# Fitting a nanobody to a MATH domain

How can a binder satisfy a surface where aromatic and aliphatic side chains lie among charged groups and exposed backbone? That is the problem posed by the MATH domain of Xenopus laevis Speckle-type POZ protein-like. All structures and binding outcomes here are computed, not measured.

Target: KFSYMWTINNFSFCREETGEVLKSSSFSSGPNDKLKWCLRVNPKGLDDESKDYLSLYLLLVSCPKNEVRAKFKFSLLNSKNEETKAMESQRAYRFVQGKDWGFKKYIRRDFLLDEANGLLPDDKLTLYCEV

Starting nanobody: QVQLVESGGGLVQPGGSLRLSCAASGFTFNYYRDTWVRQAPGKGPEWIATILSETFILYADSTKGRFTISRDNAKNTLYLQMTSLKPEDTALYYCARDSYGDVGGEDLEYRGPGTQVTVSS

Backbone model:
């Protein structure tokens, strides 16, 4: 069990269109772990159905075995560094290299961009993932 | 009615090059993960590369630097450019396509019948 925090700076200026993706650096549970993961996000959704949402996925980048099964949880960190808007896989999902699992409609863009919700302090979006 | 059909395989000498194609038809969604996999006789399937977008591509270490995945969304065709081929690259190469892995959904994957690549002198 381990976690990763990914901060996307200047989020309101992201130019990615629907279907376009941003990806994080690879991460693992430690320096000797051969399992490598990354996060990918579609700032304006994965497809036309999700264009009003941010889509968020956990991707298996490399794996020494044929597959791995993992539970995962996403959340956002607010301006007080507190977790909010948590979504969990609730069960383990099967990952092979190049496979991701996640939420096509993780959070509405209008909710995220609304300053009253406190999710973009200094125009930075901070995503938190536990595996 | 969905279909994936590979072509471009054949016999090639060591050090040679081949370009494989995978024509997709019958799919109604515009956003897919596309993957090349190979299987040598007597071995399990080996993942080669996955393309999620033109700017998001993953490669297996065994073929990184020699094989390049690409696709032409207007032609609905996936490609694998192979260079510096070695006898150990001999395998049935097939493409696979799936939708994104949405939590609560099924792990659905479509694959083609494959095209044979044989590397020998």
């Amino acid at each position: 069990k381990f976690s990763y925090m990914w901060t996307i700076n200047n989020f309101s200026f992201c130019r990615e269109e629907t279907g376009e993706v941003l990806k994080s650096s690879s991460f693992s549970s430690g320096p000797n772990d051969k399992l490598k993961w990354c996060l990918r996000v579609n700032p304006k959704g994965l497809d036309d159905e999700s264009k009003d949402y941010l889509s968020l996925y956990l991707l298996l980048v490399s794996c020494p075995k044929n597959e791995v099964r993992a539970k995962f949880k996403f959340s956002l960190l607010n301006s007080k560094n507190e977790e909010t808007k948590a979504m969990e896989s609730q069960r383990a999902y099967r990952f092979v290299q190049g496979k991701d699992w996640g939420f096509k409609k993780y959070i509405r863009r209008d909710f995220l961009l609304d300053e009253a919700n406190g999710l973009l302090p200094d125009d930075k979006l901070t995503l938190y993932c536990e595996v | 009615q969905v279909q994936l059909v590979e072509s471009g395989g054949g016999l090639v000498q060591p050090g040679g090059s081949l370009r494989l194609s995978c024509a997709a038809s019958g799919f109604t969604f515009n956003y897919y993960r596309d993957t090349w996999v190979r299987q040598a006789p007597g071995k399990g399937p080996e993942w080669i590369a996955t393309i999620l977008s033109e700017t998001f591509i993953l490669y297996a270490d065994s073929t990184k630097g020699r094989f390049t995945i690409s696709r032409d969304n207007a032609k609905n065709t996936l490609y694998l450019q192979m260079t510096s081929l070695k006898p150990e690259d001999t395998a049935l190469y097939y493409c696979a396509r799936d939708s994104y892995g949405d939590v609560g959904g099924e792990d659905l994957e479509y694959r083609g019948p494959g095209t044979q690549v044989t590397v020998s002198s």

Numbering is sequential along each chain, not by an antibody scheme. Each round alters the parent, the best design so far. CDR1 to CDR3 are the nanobody's binding loops.

## Round 1: T50Y+Y100F+G101N

Q: Would T50Y+Y100F+G101N hurt binding?

A: Yes, it is predicted to hurt. In the parent, CDR2's Thr50 rests on target Gly98, CDR3's Tyr100 meets target Leu46 and Tyr57, and binder Gly101 pairs backbones with target Gly102. The variant cannot be placed reliably, leaving the cause open.

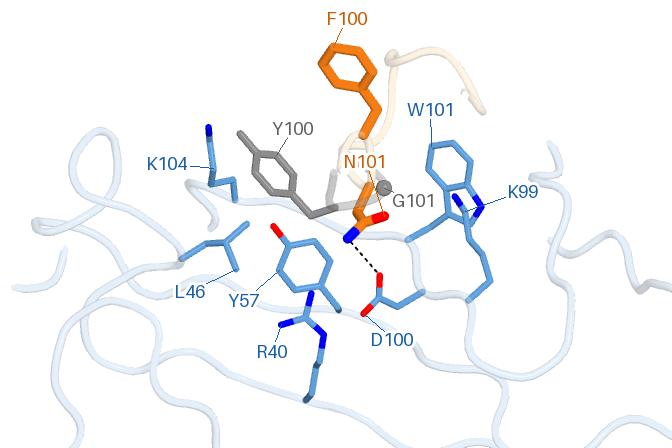
G101N and Y100F near target Leu46, Tyr57 and Trp101, with old side chains gray, new ones orange and target residues blue. In every panel, a dashed line is a polar contact in that particular model; the text follows the consensus of the predictions, so the two can differ.

## Round 2: D102S+G105A+D107G

Q: Is D102S+G105A+D107G a gain or a loss?

A: A predicted loss. In CDR3, Asp102 hydrogen-bonds to target Lys104's backbone, Asp107 forms salt bridges with target Arg94 and Lys99, and Gly105 makes little contact. Removing the carboxylates may be costly, though the new pose is uncertain.

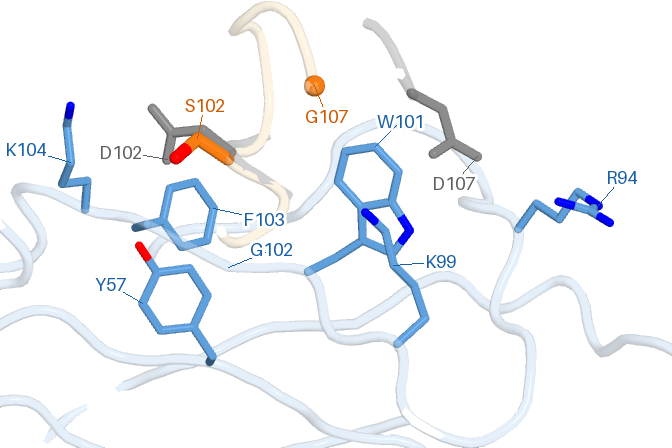
D102S and D107G near target Arg94, Lys99 and Lys104.

## Round 3: G101W+V103M+E106I

Q: What happens when the binder carries G101W+V103M+E106I?

A: Predicted binding deteriorates sharply. The parent's Val103 nestles among target Phe72, Tyr93 and Phe103, while its Glu106 only grazes target Trp101. Added bulk might disrupt CDR3's backbone pairing, but no dependable pose confirms this.

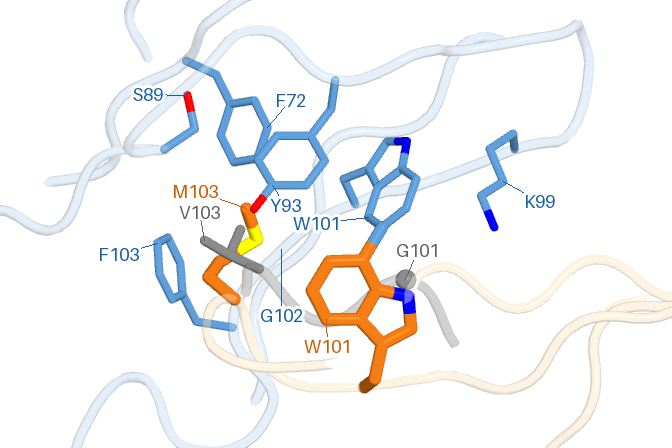
V103M and G101W near target Phe72, Tyr93 and Trp101.

## Round 4: Y31N+D102S

Q: How should Y31N+D102S rank against the parent?

A: Below it, by prediction. CDR1 gives up the ring lying against target Gly19, Leu46 and Asp47, and CDR3 the carboxylate bonded to target Lys104. Any replacement contacts are unresolved.

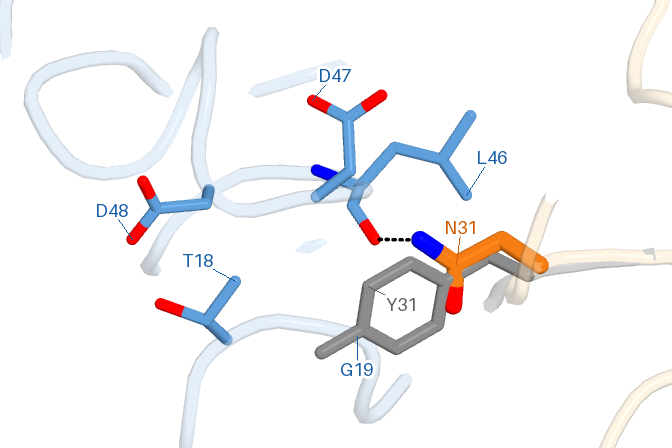
Y31N near target Gly19, Leu46 and Asp47.

## Round 5: F56L+Y100H

Q: Does F56L+Y100H bind less or more avidly than the parent?

A: More avidly, as modelled, and it becomes the parent. Binder His100 retains tyrosine's packing and adds hydrogen bonds to target Arg40 and Asp100, while binder Gly101 gains a backbone bond to that aspartate. A compact polar ring plausibly suits this charged spot. Binder Leu56 covers less than phenylalanine, keeping target Lys23 and Arg40; its separate effect is unknown.

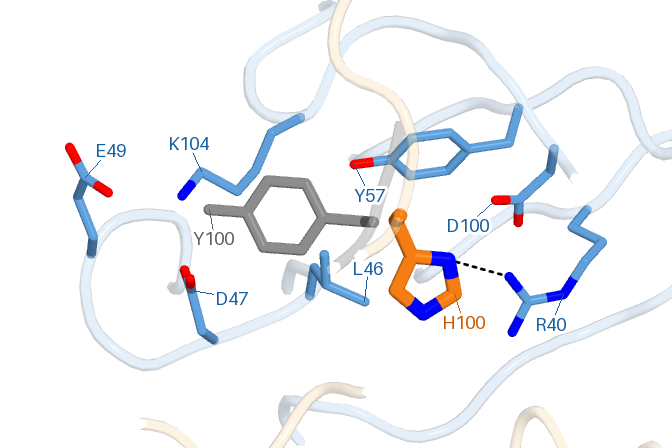
Y100H near target Arg40, Tyr57 and Asp100.

## Round 6: L52Y+G101F

Q: Should L52Y+G101F count as a gain of binding?

A: No, it is expected to lose binding. Binder Tyr52 trades target Arg40 for Leu59, Gly98 and Asp100. Binder Phe101 reaches target Lys99 and Trp101 but lacks the backbone bond to target Asp100, a loss the added packing may not repay.

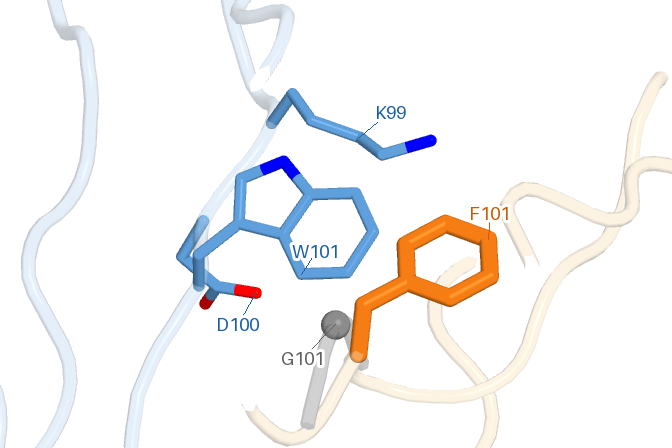
G101F near target Lys99, Asp100 and Trp101.

## Round 7: L52K+E106Y

Q: Would L52K+E106Y weaken the binder's grip?

A: Yes, the predicted damage is large. Binder Leu52 lies against target Arg40, so lysine could bring charge repulsion, whereas binder Glu106 is peripheral. Without a trustworthy pose, this remains inference.

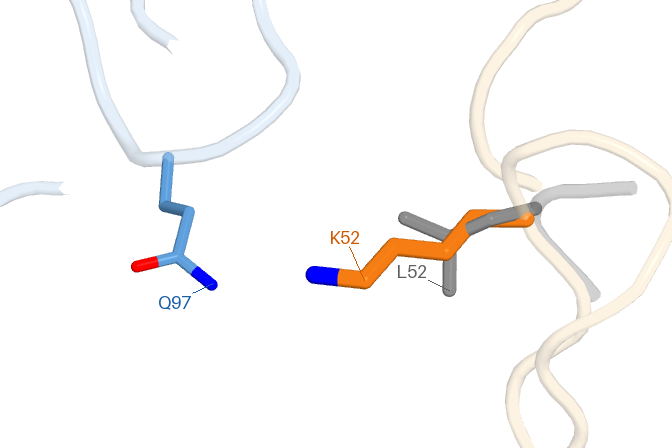
L52K near target Gln97, with the old binder laid onto the new pose.

## Round 8: T55S+L58I+G104L

Q: Does T55S+L58I+G104L bring a gain or a loss?

A: Seemingly neither: predicted binding is about level, and the parent stays. Binder Ser55 remains marginal, and binder Ile58 shifts from target Leu59 to Gln97. Binder Leu104 exchanges a backbone hydrogen bond to target Tyr93 for packing against target Phe103. These trades may cancel.

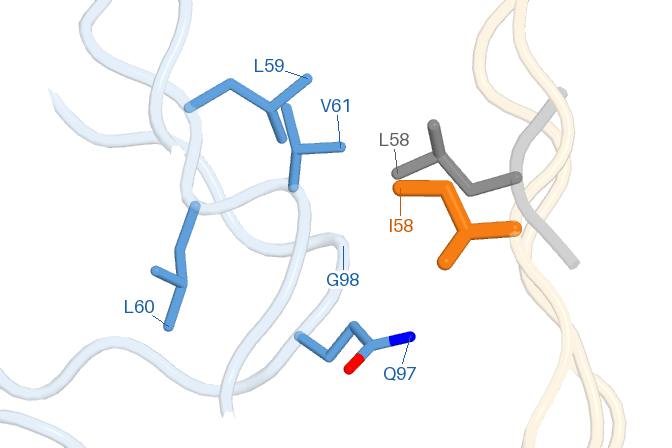
L58I near target Leu59 and Gln97.

## Round 9: Y31H+T50Q

Q: What does Y31H+T50Q do to binding?

A: Modelled binding deteriorates. Binder His31 hydrogen-bonds to the target backbone at Gly19 and Leu46 but leaves Asp47. Binder Gln50 bonds to target Gln97, which loses its packing with framework Trp47. New hydrogen bonds must compete with water and may not offset lost packing.

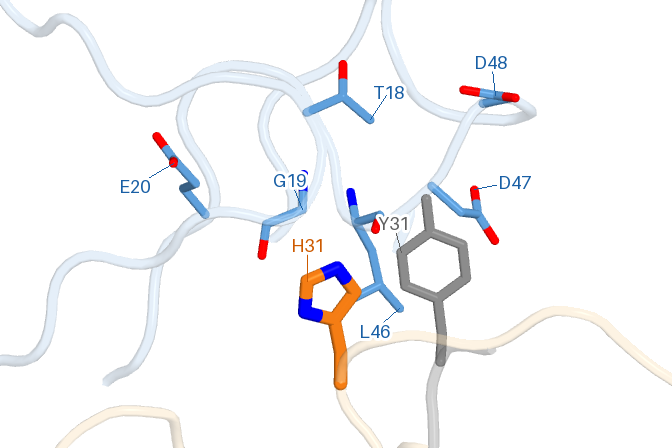
Y31H near target Gly19, Leu46 and Asp47.

## Round 10: Y32P+L58I

Q: Where does Y32P+L58I rank against the parent?

A: Above it in predicted binding, so both changes carry forward. Binder position 32 has no steady contact before or after, and Ile58, like leucine, touches target Leu59. These contacts explain little. Proline may shape CDR1, since neighbouring Tyr31 gains a bond to target Thr18's backbone and contact with target Gly19.

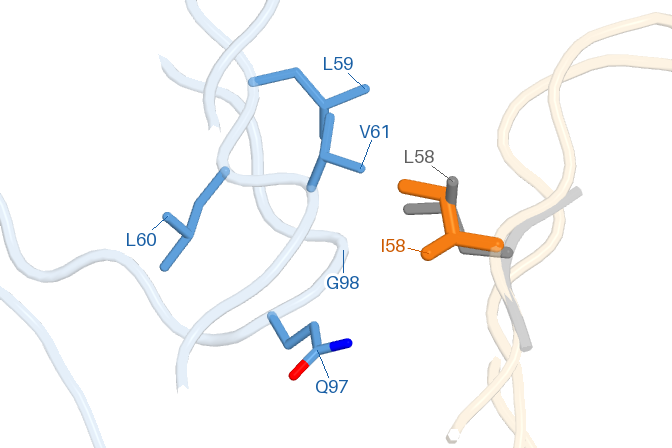
L58I near target Leu59 and Val61.

## Round 11: R33S+I58S+V103A

Q: Does R33S+I58S+V103A bind less or more avidly?

A: Far less avidly, by prediction, with no reliable pose. The parent's Arg33 bonds to target Gly98's backbone, its Ile58 meets target Leu59, and its Val103 occupies the aromatic cluster. Shortening them together probably strips away too much contact.

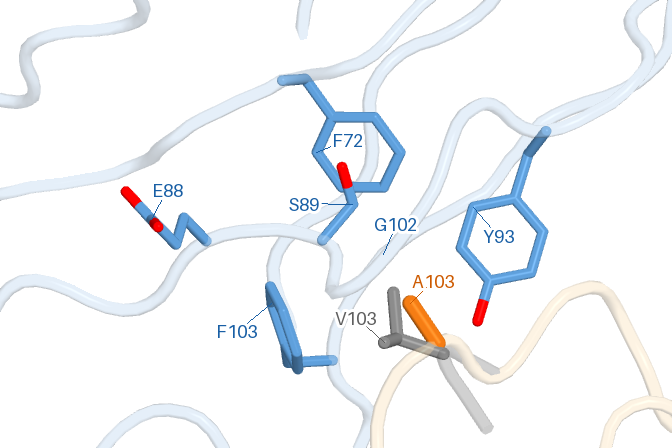
V103A near target Phe72, Tyr93 and Phe103.

## Round 12: L52W+T55M

Q: Is L52W+T55M a gain-of-binding variant?

A: No, computed binding falls. Binder Trp52 leaves target Leu59 for Arg40, Gly98 and Asp100, and binder Met55 reaches target Glu20 and Val21. Meanwhile binder Arg33, Asp102 and Asp107 lose polar links, suggesting that extra CDR2 bulk unsettles the wider interface.

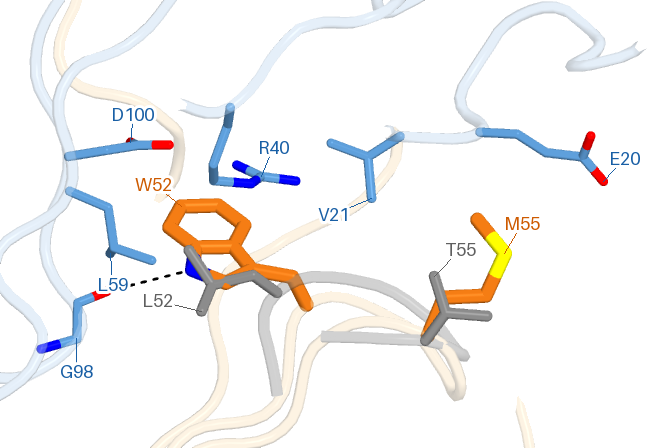
L52W and T55M near target Val21, Arg40 and Asp100.

## Round 13: Y59S+V103Y

Q: Would Y59S+V103Y hurt binding?

A: Yes, it is predicted to. Binder Tyr103 keeps the backbone bond to target Gly102 but loses target Phe72 and Tyr93 while reaching Gln90. It seems too large for valine's niche. Binder position 59 makes no lasting contact either way, though it could act indirectly.

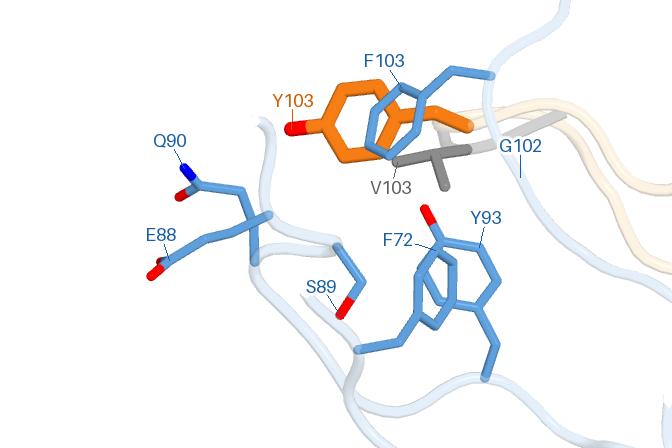
V103Y near target Phe72, Gln90 and Tyr93.

## Round 14: R33L+G101L

Q: Is R33L+G101L a gain or a loss?

A: A large predicted loss. Leucine cannot reproduce binder Arg33's hydrogen bond to target Gly98, and replacing binder Gly101 may disturb pairing with target Asp100 and Gly102. The variant's placement is too uncertain to tell.

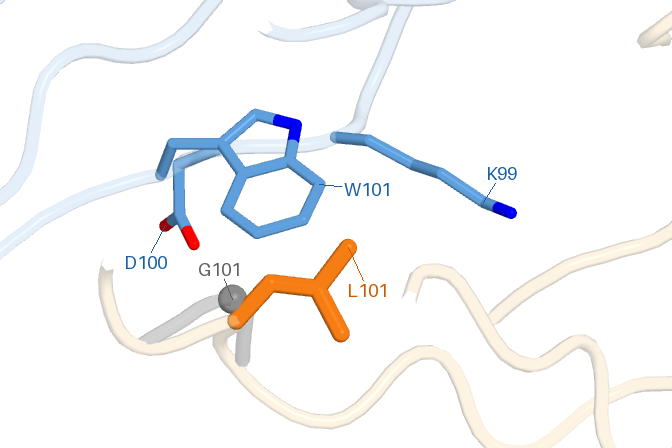
G101L near target Lys99, Asp100 and Trp101.

## Round 15: Y31N+I58Q

Q: What happens to binding with Y31N+I58Q?

A: It is expected to deteriorate greatly. Binder Asn31 bonds to target Leu46's backbone but forfeits tyrosine's packing across target Thr18, Gly19, Leu46 and Asp47. Binder Gln58 merely brushes target Leu59. Both changes appear to sacrifice useful nonpolar contact.

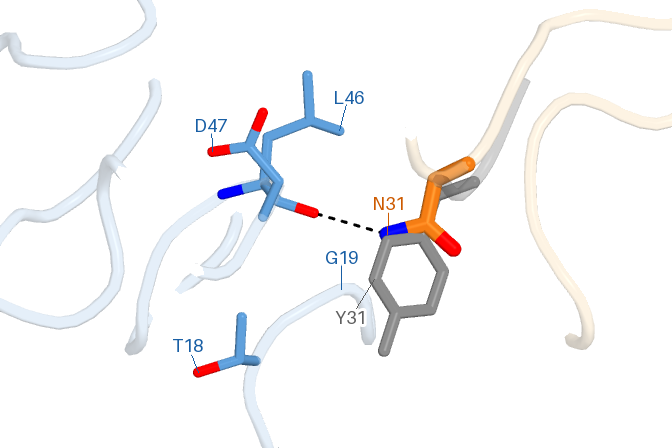
Y31N near target Thr18, Gly19 and Leu46.

## Round 16: I58E+G101Y

Q: How should I58E+G101Y rank against the parent?

A: Far below it in predicted binding. Glutamate could put a charge against nonpolar target Leu59, while tyrosine replaces the backbone-pairing glycine. No credible pose shows which matters more.

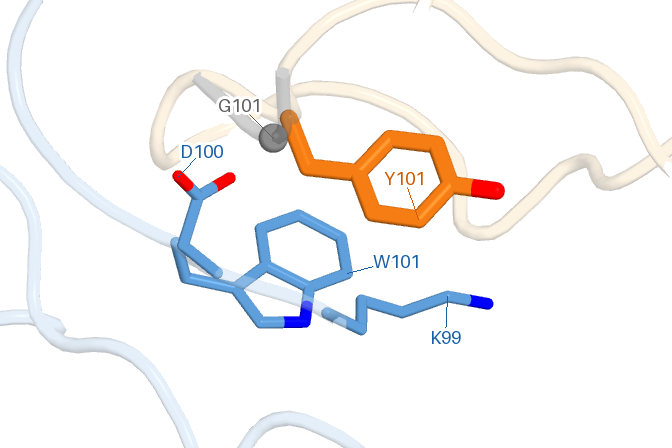
G101Y near target Lys99, Asp100 and Trp101.

## Round 17: S53F+I58W+G101Y

Q: Does S53F+I58W+G101Y bind less or more avidly?

A: About equally, as modelled, so the parent stays. Binder Tyr101 leans on target Trp101 but loses glycine's backbone bonds. Binder Phe53 covers target Val21 and Arg40, and binder Trp58 moves from target Leu59 to Val61, Gln97 and Gly98. This broader CDR2 packing may compensate.

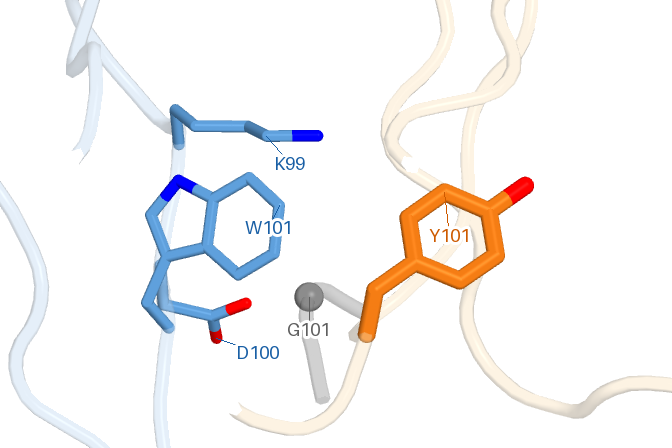
G101Y near target Lys99, Asp100 and Trp101.

## Round 18: L52I+S99D+G104L

Q: Should L52I+S99D+G104L count as a gain of binding?

A: Yes, a large predicted gain, and the changes are kept. Binder Ile52 holds target Leu59 and adds Arg40, while binder Leu104 again swaps the bond to target Tyr93 for contact with Phe103. Binder Asp99, replacing a marginal serine, sits near like-charged target Asp47, which hardly explains a gain. The added packing may, along with binder Asn30's new contacts to target Asp47 and Asp48, but no change is tested alone.

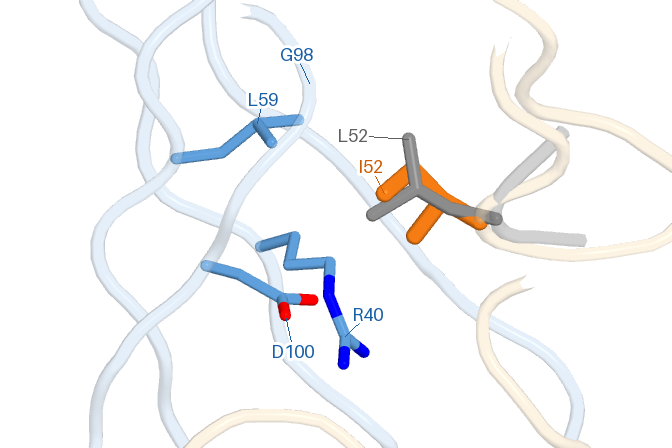
L52I near target Arg40 and Leu59.

## What this target wants

The best design carries Y32P+L52I+F56L+L58I+S99D+Y100H+G104L. It is predicted to bind far better than the start, with a confidently modelled interface.

Final sequence: QVQLVESGGGLVQPGGSLRLSCAASGFTFNYPRDTWVRQAPGKGPEWIATIISETLIIYADSTKGRFTISRDNAKNTLYLQMTSLKPEDTALYYCARDDHGDVLGEDLEYRGPGTQVTVSS

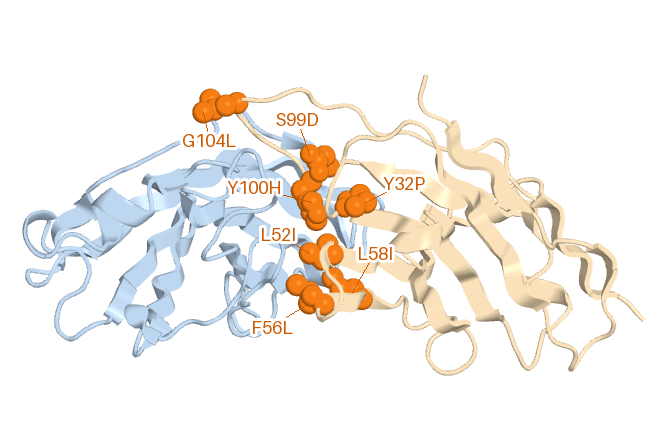
The final complex, with the target pale blue, the binder pale orange and side chains differing from the start as orange spheres.

Because changes always come in groups, preferences at single positions are inferences. The predictions favor a CDR3 that pairs backbones with the target strand at Asp100 and Gly102. In that loop they favor a hydrogen-bonding histidine at 100, glycine at 101, aspartate at 102 and a compact valine at 103 for the aromatic cluster, with leucine accepted at 104.

Elsewhere on the binder, they favor tyrosine at 31, arginine at 33, and medium-sized aliphatic side chains at 52, 56 and 58 around target Leu59. They disfavor aromatics or lysine at 52, polar or charged side chains at 58, smaller polar ones at 31, and resizing Val103. Designs replacing binder Gly101 at best break even.